A binder to this site on the RTX toxin-activating lysine-acyltransferase of Paracoccus suum faced a mixed chemical problem. Aromatic and aliphatic side chains offered surface to bury, but they lay among arginines, carboxylates and backbone groups that would need new partners once water was displaced. All structures and binding effects described here were a prediction model's plausible guesses, and none was measured.

The target sequence was: MNVQPEGTSTGRDAIIGRLPGDPPFGMPEAQAETCATVRDMLYLAAHDSAFSQLTGLRLVEMLTHHAANEQVILLRRGEYPVAFGIWARMSEEALRKLMNKGYEALEAADLASGDKIVMVGICAPWRREDFDFIFTRSGNTLDDGSGEGGWYLVLPAVKNMRKRLTRFRRTSPTSGVLEEARL

The starting design, a 68-residue minibinder, was: QDEESSIYDQLIDYLVDELLEDESEEVKEEVKKILKKNSTSSDRKVEIISELKEKGYADLIDKVKVII

The binder's first helix lay across the target's Phe131, Phe135, Leu155 and Leu178, with salt bridges to target Arg128 and Arg164 on either side. Every replacement below was in the binder, and the partners it touched were target residues.

The first variant combined Y14M, S41D and S42F. Tyr14 had rested against Leu155 and Arg164 and hydrogen-bonded to the latter, while the two loop serines only grazed Trp126 and, for Ser42, His47. By the model, binding was about as likely as before, so the parent sequence stood. Met14 kept both partners and added Thr166 and Leu178, Phe42 leaned on His47 and Trp126, and Asp41 found no lasting partner. The extra packing brought no net benefit.

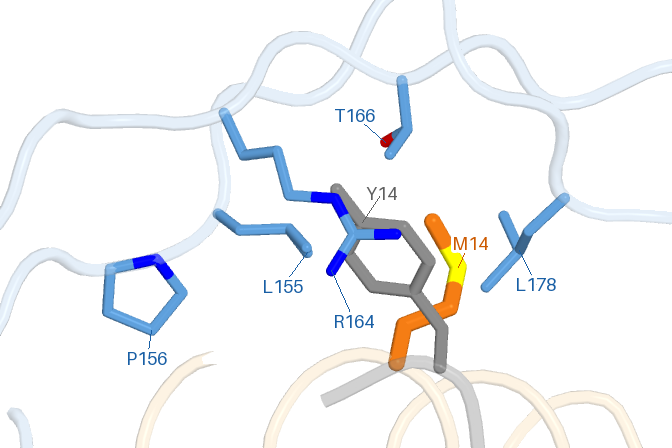
Y14M beside target Leu155, Arg164, Thr166 and Leu178, with the old side chain gray, the new one orange and target residues blue. Throughout, dashed lines are the polar contacts of just the one model drawn; some don't hold up in repeat predictions, and the text doesn't count them.

E18D shortened a first-helix glutamate that had paired with Arg164, touched Val158 and hydrogen-bonded to its backbone. The predicted chance of binding hardly moved, and the replacement was not kept. Asp18 gave up Val158 but lay against Arg164 and preserved the salt bridge, suggesting that either acid could serve here.

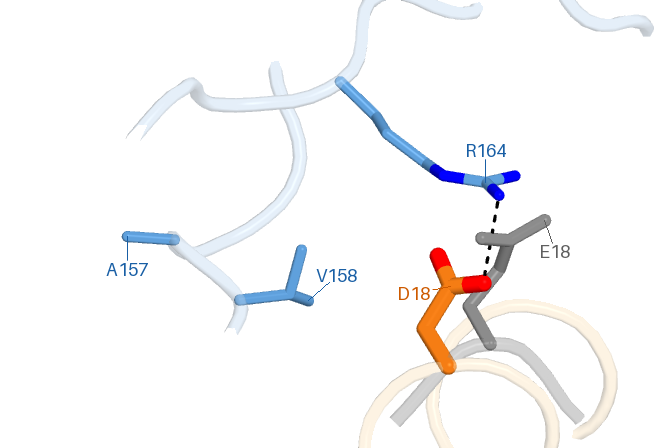
E18D with target Ala157, Val158 and Arg164.

Y8F, D9W, S42M and V66L came together. In the first helix, Tyr8 had lain against Arg128 and Phe131, and Asp9 had paired with Arg128. Ser42 brushed His47 and Trp126, and Val66, in the fourth helix, touched Pro156. The model judged this variant less likely to bind and could not place it reliably. Losing the acid beside Arg128 was one possible cause among four changes.

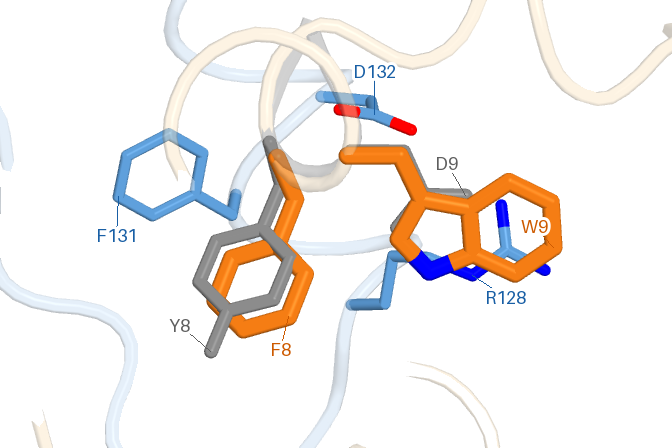
Y8F and D9W with target Arg128, Phe131 and Asp132.

S42P put proline at the loop position that skimmed His47 and Trp126. Binding came out neither more nor less likely in the model, leaving the parent sequence in place. Pro42 still only grazed Trp126, so this position probably contributed little.

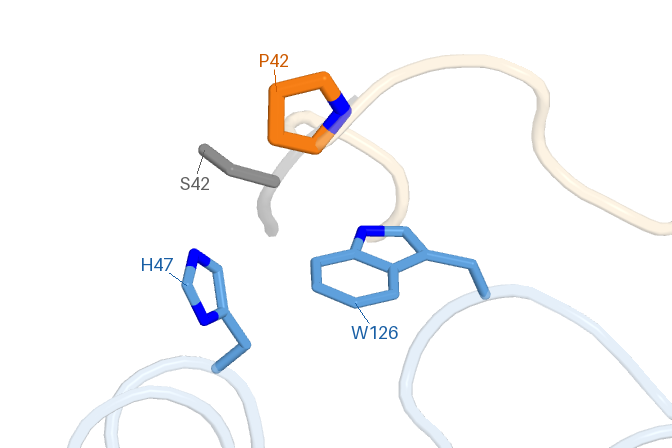
S42P near target His47 and Trp126.

I7M, Y8Q and E21I altered Ile7, which sat against Phe135 and Phe168, its neighbour Tyr8, and Glu21, a loop residue paired with Lys159. The variant was predicted to be less likely to bind, and no dependable pose emerged. Swapping a branched side chain and an aromatic ring for flexible ones may have loosened the fit against the phenylalanines, although a salt bridge was removed too.

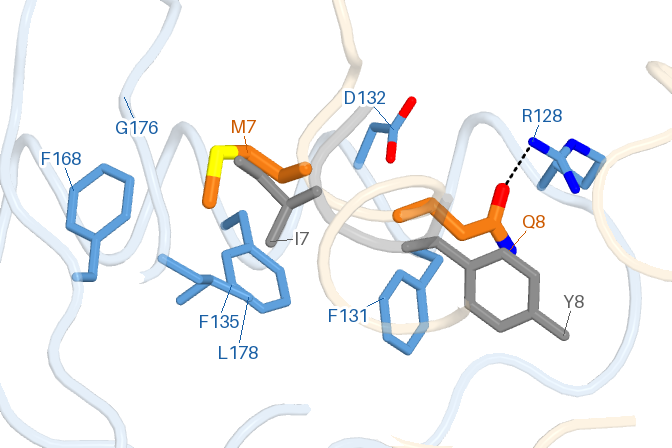
I7M and Y8Q with target Arg128, Phe131, Asp132, Phe135 and Phe168.

L15V, D22Y and V66K changed two residues that touched Pro156, Leu15 and Val66, along with Asp22, which paired with Lys159. The modelled likelihood of binding stayed level, and the set was not adopted. Val15 and Lys66 made only glancing contacts, and Tyr22 made no persistent one. Apparently neither that salt bridge nor close packing on Pro156 was essential.

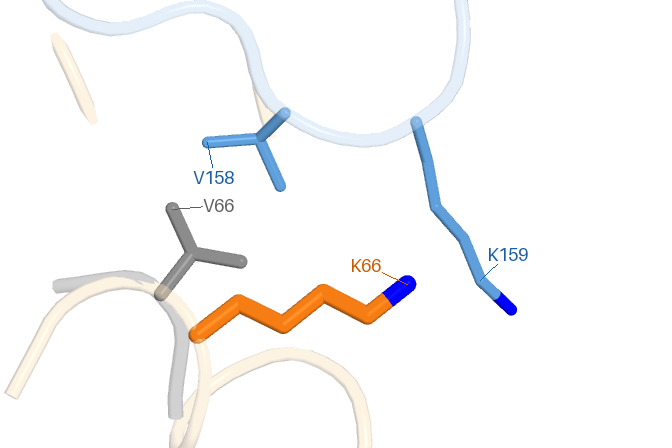
V66K near target Val158 and Lys159, with the old binder laid onto the new pose.

K36F, S39A and T40D fell at the end of the second helix and just beyond. Lys36 and Ser39 had used their backbones to hydrogen-bond to Arg128 and Trp126, respectively, while Thr40 had no stable partner. This variant was more likely to bind, by the model, and became the parent sequence. Phe36 kept the backbone bond and Ala39 made only light contact, but Asp40 both formed a salt bridge with Arg128 and hydrogen-bonded to its backbone. A second carboxylate at that arginine was the most plausible explanation, though it was not tested alone.

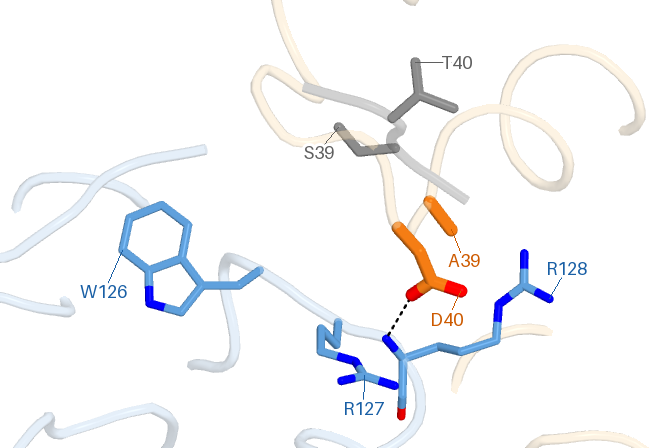
T40D and S39A with target Trp126, Arg127 and Arg128, the old binder laid onto the new pose.

I7P, A39M and D43Y followed. Ile7 had nestled against Asp132, Phe135, Phe168 and Leu178 and made a backbone hydrogen bond to Asp132. Ala39 skirted Trp126 through Arg128, and Asp43 had no regular contact. The model rated binding less likely. Pro7 picked up Thr136 but lost Leu178 and the hydrogen bond, while Met39 and Tyr43 added nothing substantial. Proline has no amide hydrogen to donate, which may have accounted for the decline.

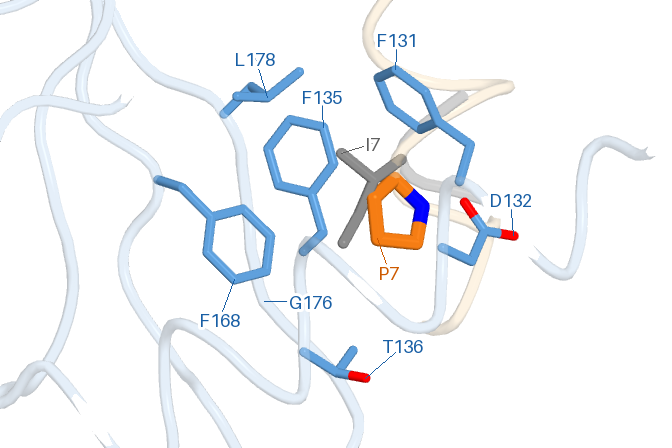
I7P with target Asp132, Phe135, Thr136, Phe168 and Leu178.

E3R, E18D, D43M and R44Q were tried as a group. Glu3 had touched Val177, Glu18 now only brushed Met161 and Arg164, and Asp43 was unengaged. Arg44, in the third helix, ran lightly along Ala124 through Arg128. Binding became far less likely in the prediction, with no trustworthy placement of the binder. The sparse contacts of these residues did not explain so large a fall.

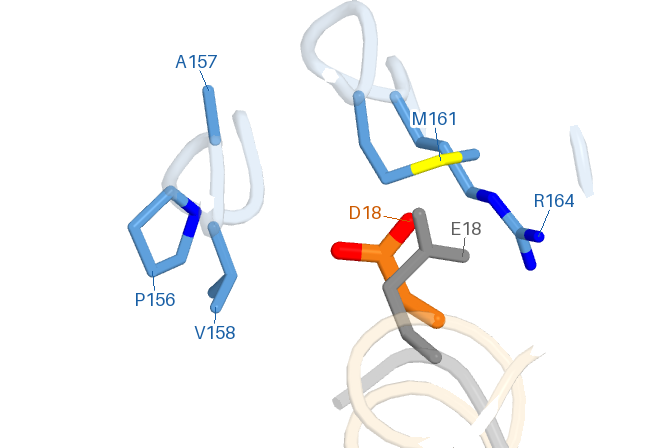
E18D with target Pro156, Val158, Met161 and Arg164.

Q1W, S6Y and R44E replaced a terminal glutamine that grazed Val177, a serine hydrogen-bonded to Asp132, and again Arg44. The result was a variant less likely to bind, according to the model. Tyr6 traded the hydrogen bond for packing against Arg128 and Asp132, while Trp1 and Glu44 held no contact. Either the lost bond or the charge reversal could have contributed.

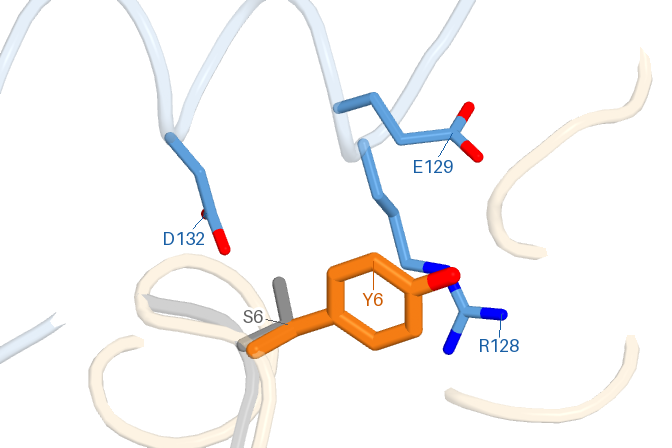
S6Y with target Arg128, Glu129 and Asp132.

E4Q, F36L, D40H and K45T touched four hydrogen-bonding residues: Glu4 had bonded to Ser175, Phe36 and Asp40 to Arg128, and Lys45 to Ser49. The model found the variant much less likely to bind and settled on no convincing pose. Histidine could not supply the negative charge of Asp40, a reasonable suspect, but the other replacements remained candidates.

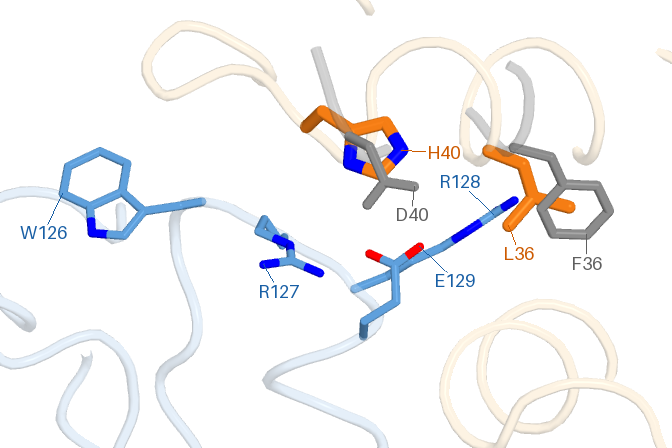
D40H and F36L with target Trp126, Arg127, Arg128 and Glu129.

R44I alone replaced the arginine lying loosely along Ala124 through Arg128. The predicted likelihood of binding dropped sharply, and the pose became uncertain. This showed that Arg44 mattered more than its light contacts implied. Since glutamine and glutamate had also appeared here in poorer variants, a long, positively charged donor may have suited the backbone carbonyls of this target loop.

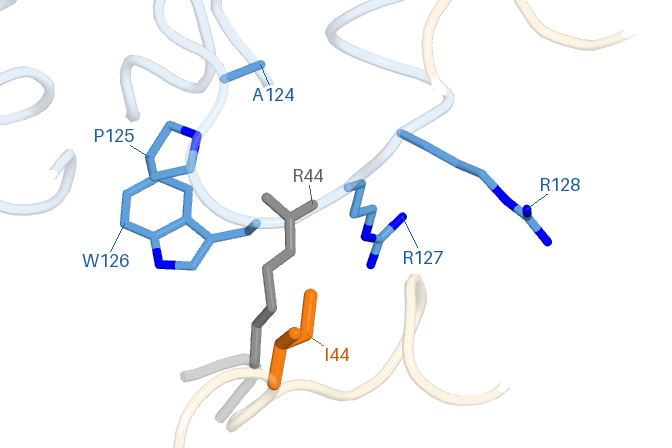
R44I along target Ala124, Pro125, Trp126, Arg127 and Arg128.

E18D was then made singly in the current parent sequence, where Glu18 only grazed Met161 and Arg164. The model considered it more likely to bind, and it was carried forward. Asp18 lay against Arg164 and formed a salt bridge, and binder Arg44 gained a hydrogen bond to the Ala124 backbone. The earlier parent already had the Arg164 bridge, whereas this one had lacked it, which probably explained why the same replacement helped only now.

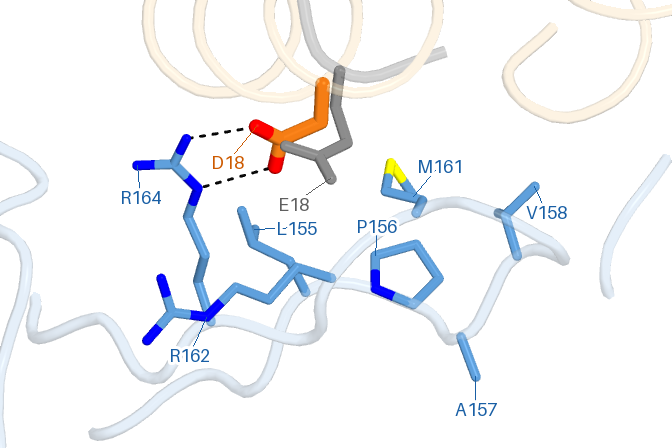
E18D with target Leu155, Val158, Met161 and Arg164.

L19E put an acid in place of a first-helix leucine resting on Met161. By the model, this made binding less likely. Glu19 still reached Met161, but a carboxylate was presumably a poorer neighbour for the nonpolar methionine.

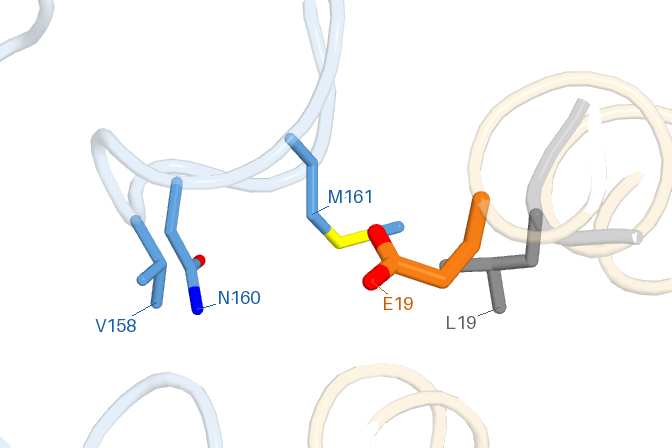
L19E with target Val158, Asn160 and Met161.

D9W, Q10L, Y14W and D18L rewrote the polar contacts of the first helix. Asp9 and Asp18 had paired with Arg128 and Arg164, Gln10 had hydrogen-bonded to the backbone of Gly176 and Leu178, and Tyr14 to that of Leu178 and Glu180. The variant was far less likely to bind in the model. It adopted another pose, with Leu10 against target Met27 and Trp14 against target Leu19 and Arg39. Together, the polar groups had probably held the helix in register.

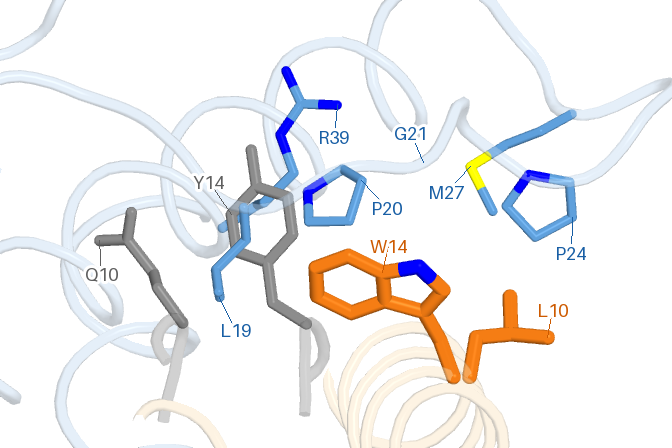
Y14W and Q10L near target Leu19, Met27 and Arg39, with the old binder laid onto the new pose.

L15F enlarged a leucine that sat against Leu155, Pro156 and Met161. On the model's reckoning, binding was much less likely. Phe15 kept the first two partners but lost Met161, and binder Arg44 lost its bond to Ala124. The rigid ring may have been too bulky for a place that had tolerated valine.

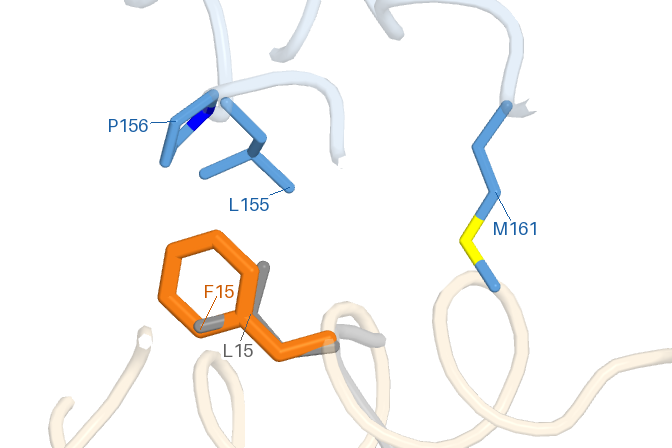
L15F with target Leu155, Pro156 and Met161.

L11V, L15Q, K65N and V66F spanned the first and fourth helices. Leu11 had touched Phe131, Leu15 had the three partners just described, Lys65 skimmed Ser49, and Val66 lay against Val158. This combination was predicted to be more likely to bind and became the parent sequence. Val11 retained Phe131 and Gln15 retained Leu155, while Asn65 made a backbone hydrogen bond to Ser49 and Phe66 rested on Gln53. Better seating of the fourth helix or less crowding under the first could have been responsible.

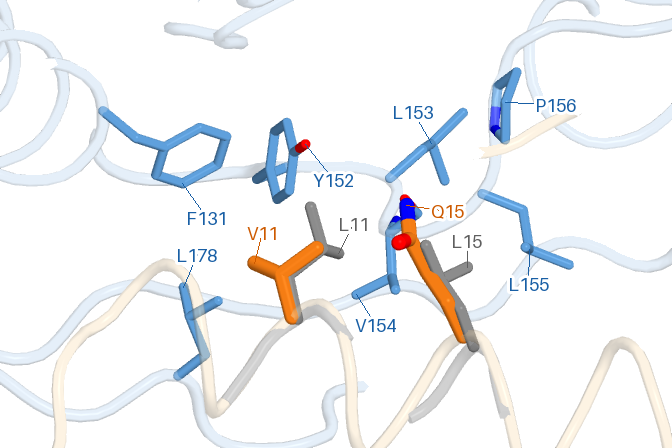
L11V and L15Q with target Phe131, Leu155, Pro156 and Leu178.

Y8F, Y14M, D18E and A39S were made together. Tyr8 had lain against Arg128 and Phe131, and Tyr14 against Arg164, Thr166 and Leu178, hydrogen-bonding to the Leu178 backbone. Asp18 paired with Arg164, and Ala39 brushed Trp126 through Arg128. The model made this variant far less likely to bind. Phe8 kept its contacts, Glu18 kept the salt bridge and Ser39 regained a backbone bond to Trp126. However, Met14 lost Arg164 and the hydrogen bond, and binder Asp40 lost both polar links to Arg128. Those losses may have outweighed the gains, although Met14 had been tolerated in another background.

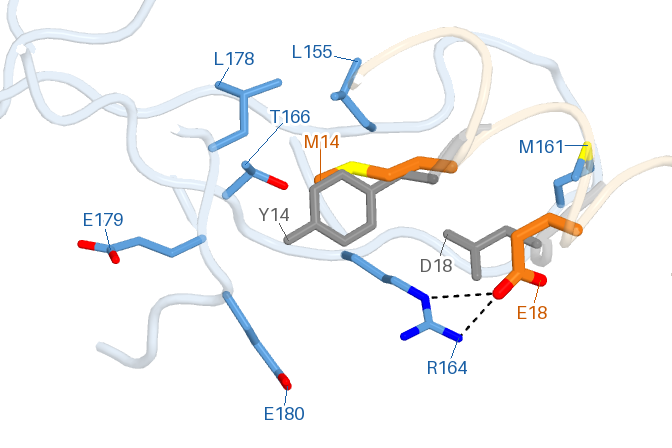
Y14M and D18E with target Met161, Arg164, Thr166 and Leu178.

The best design overall carried L11V, L15Q, E18D, K36F, S39A, T40D, K65N and V66F. By the model, it was far more likely to bind than the start, with a confidently predicted interface.

Its sequence was: QDEESSIYDQVIDYQVDDLLEDESEEVKEEVKKILFKNADSSDRKVEIISELKEKGYADLIDKVNFII

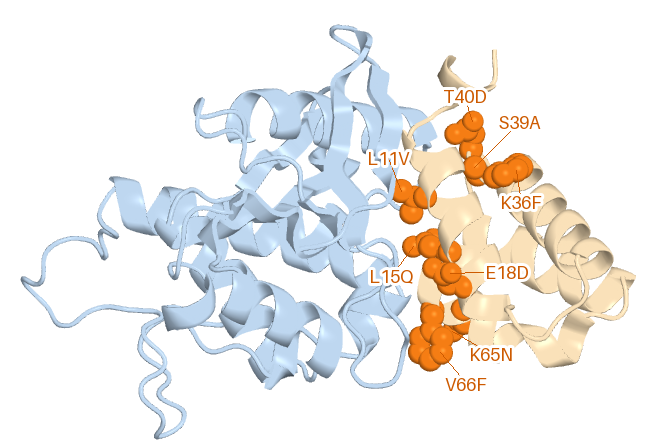
The whole final complex, with the target pale blue, the binder pale orange and side chains that differ from the start as orange spheres.

The predictions favored a binder whose first helix combined nonpolar packing with well-placed polar groups. Ile7, Tyr8 and Val11 covered the target's phenylalanines, and Leu19 met target Met161. Gln10 and Tyr14 hydrogen-bonded to the target backbone around Leu178. Acids faced both flanking arginines, with binder Asp9 and Asp40 at target Arg128 and binder Asp18 at target Arg164. Binder Arg44 lay along the target's Ala124 loop, while Lys45, Asn65 and Phe66 engaged target Ser49 and Gln53.

The clearest things to avoid, each shown by a single replacement, were phenylalanine at binder position 15, glutamate at 19 and isoleucine at 44. Grouped replacements also argued against proline at 7 and against trading the first helix's polar anchors for hydrophobic bulk. The predictions favored moderately sized side chains at 11 and 15, with the salt bridges and backbone hydrogen bonds around them kept intact.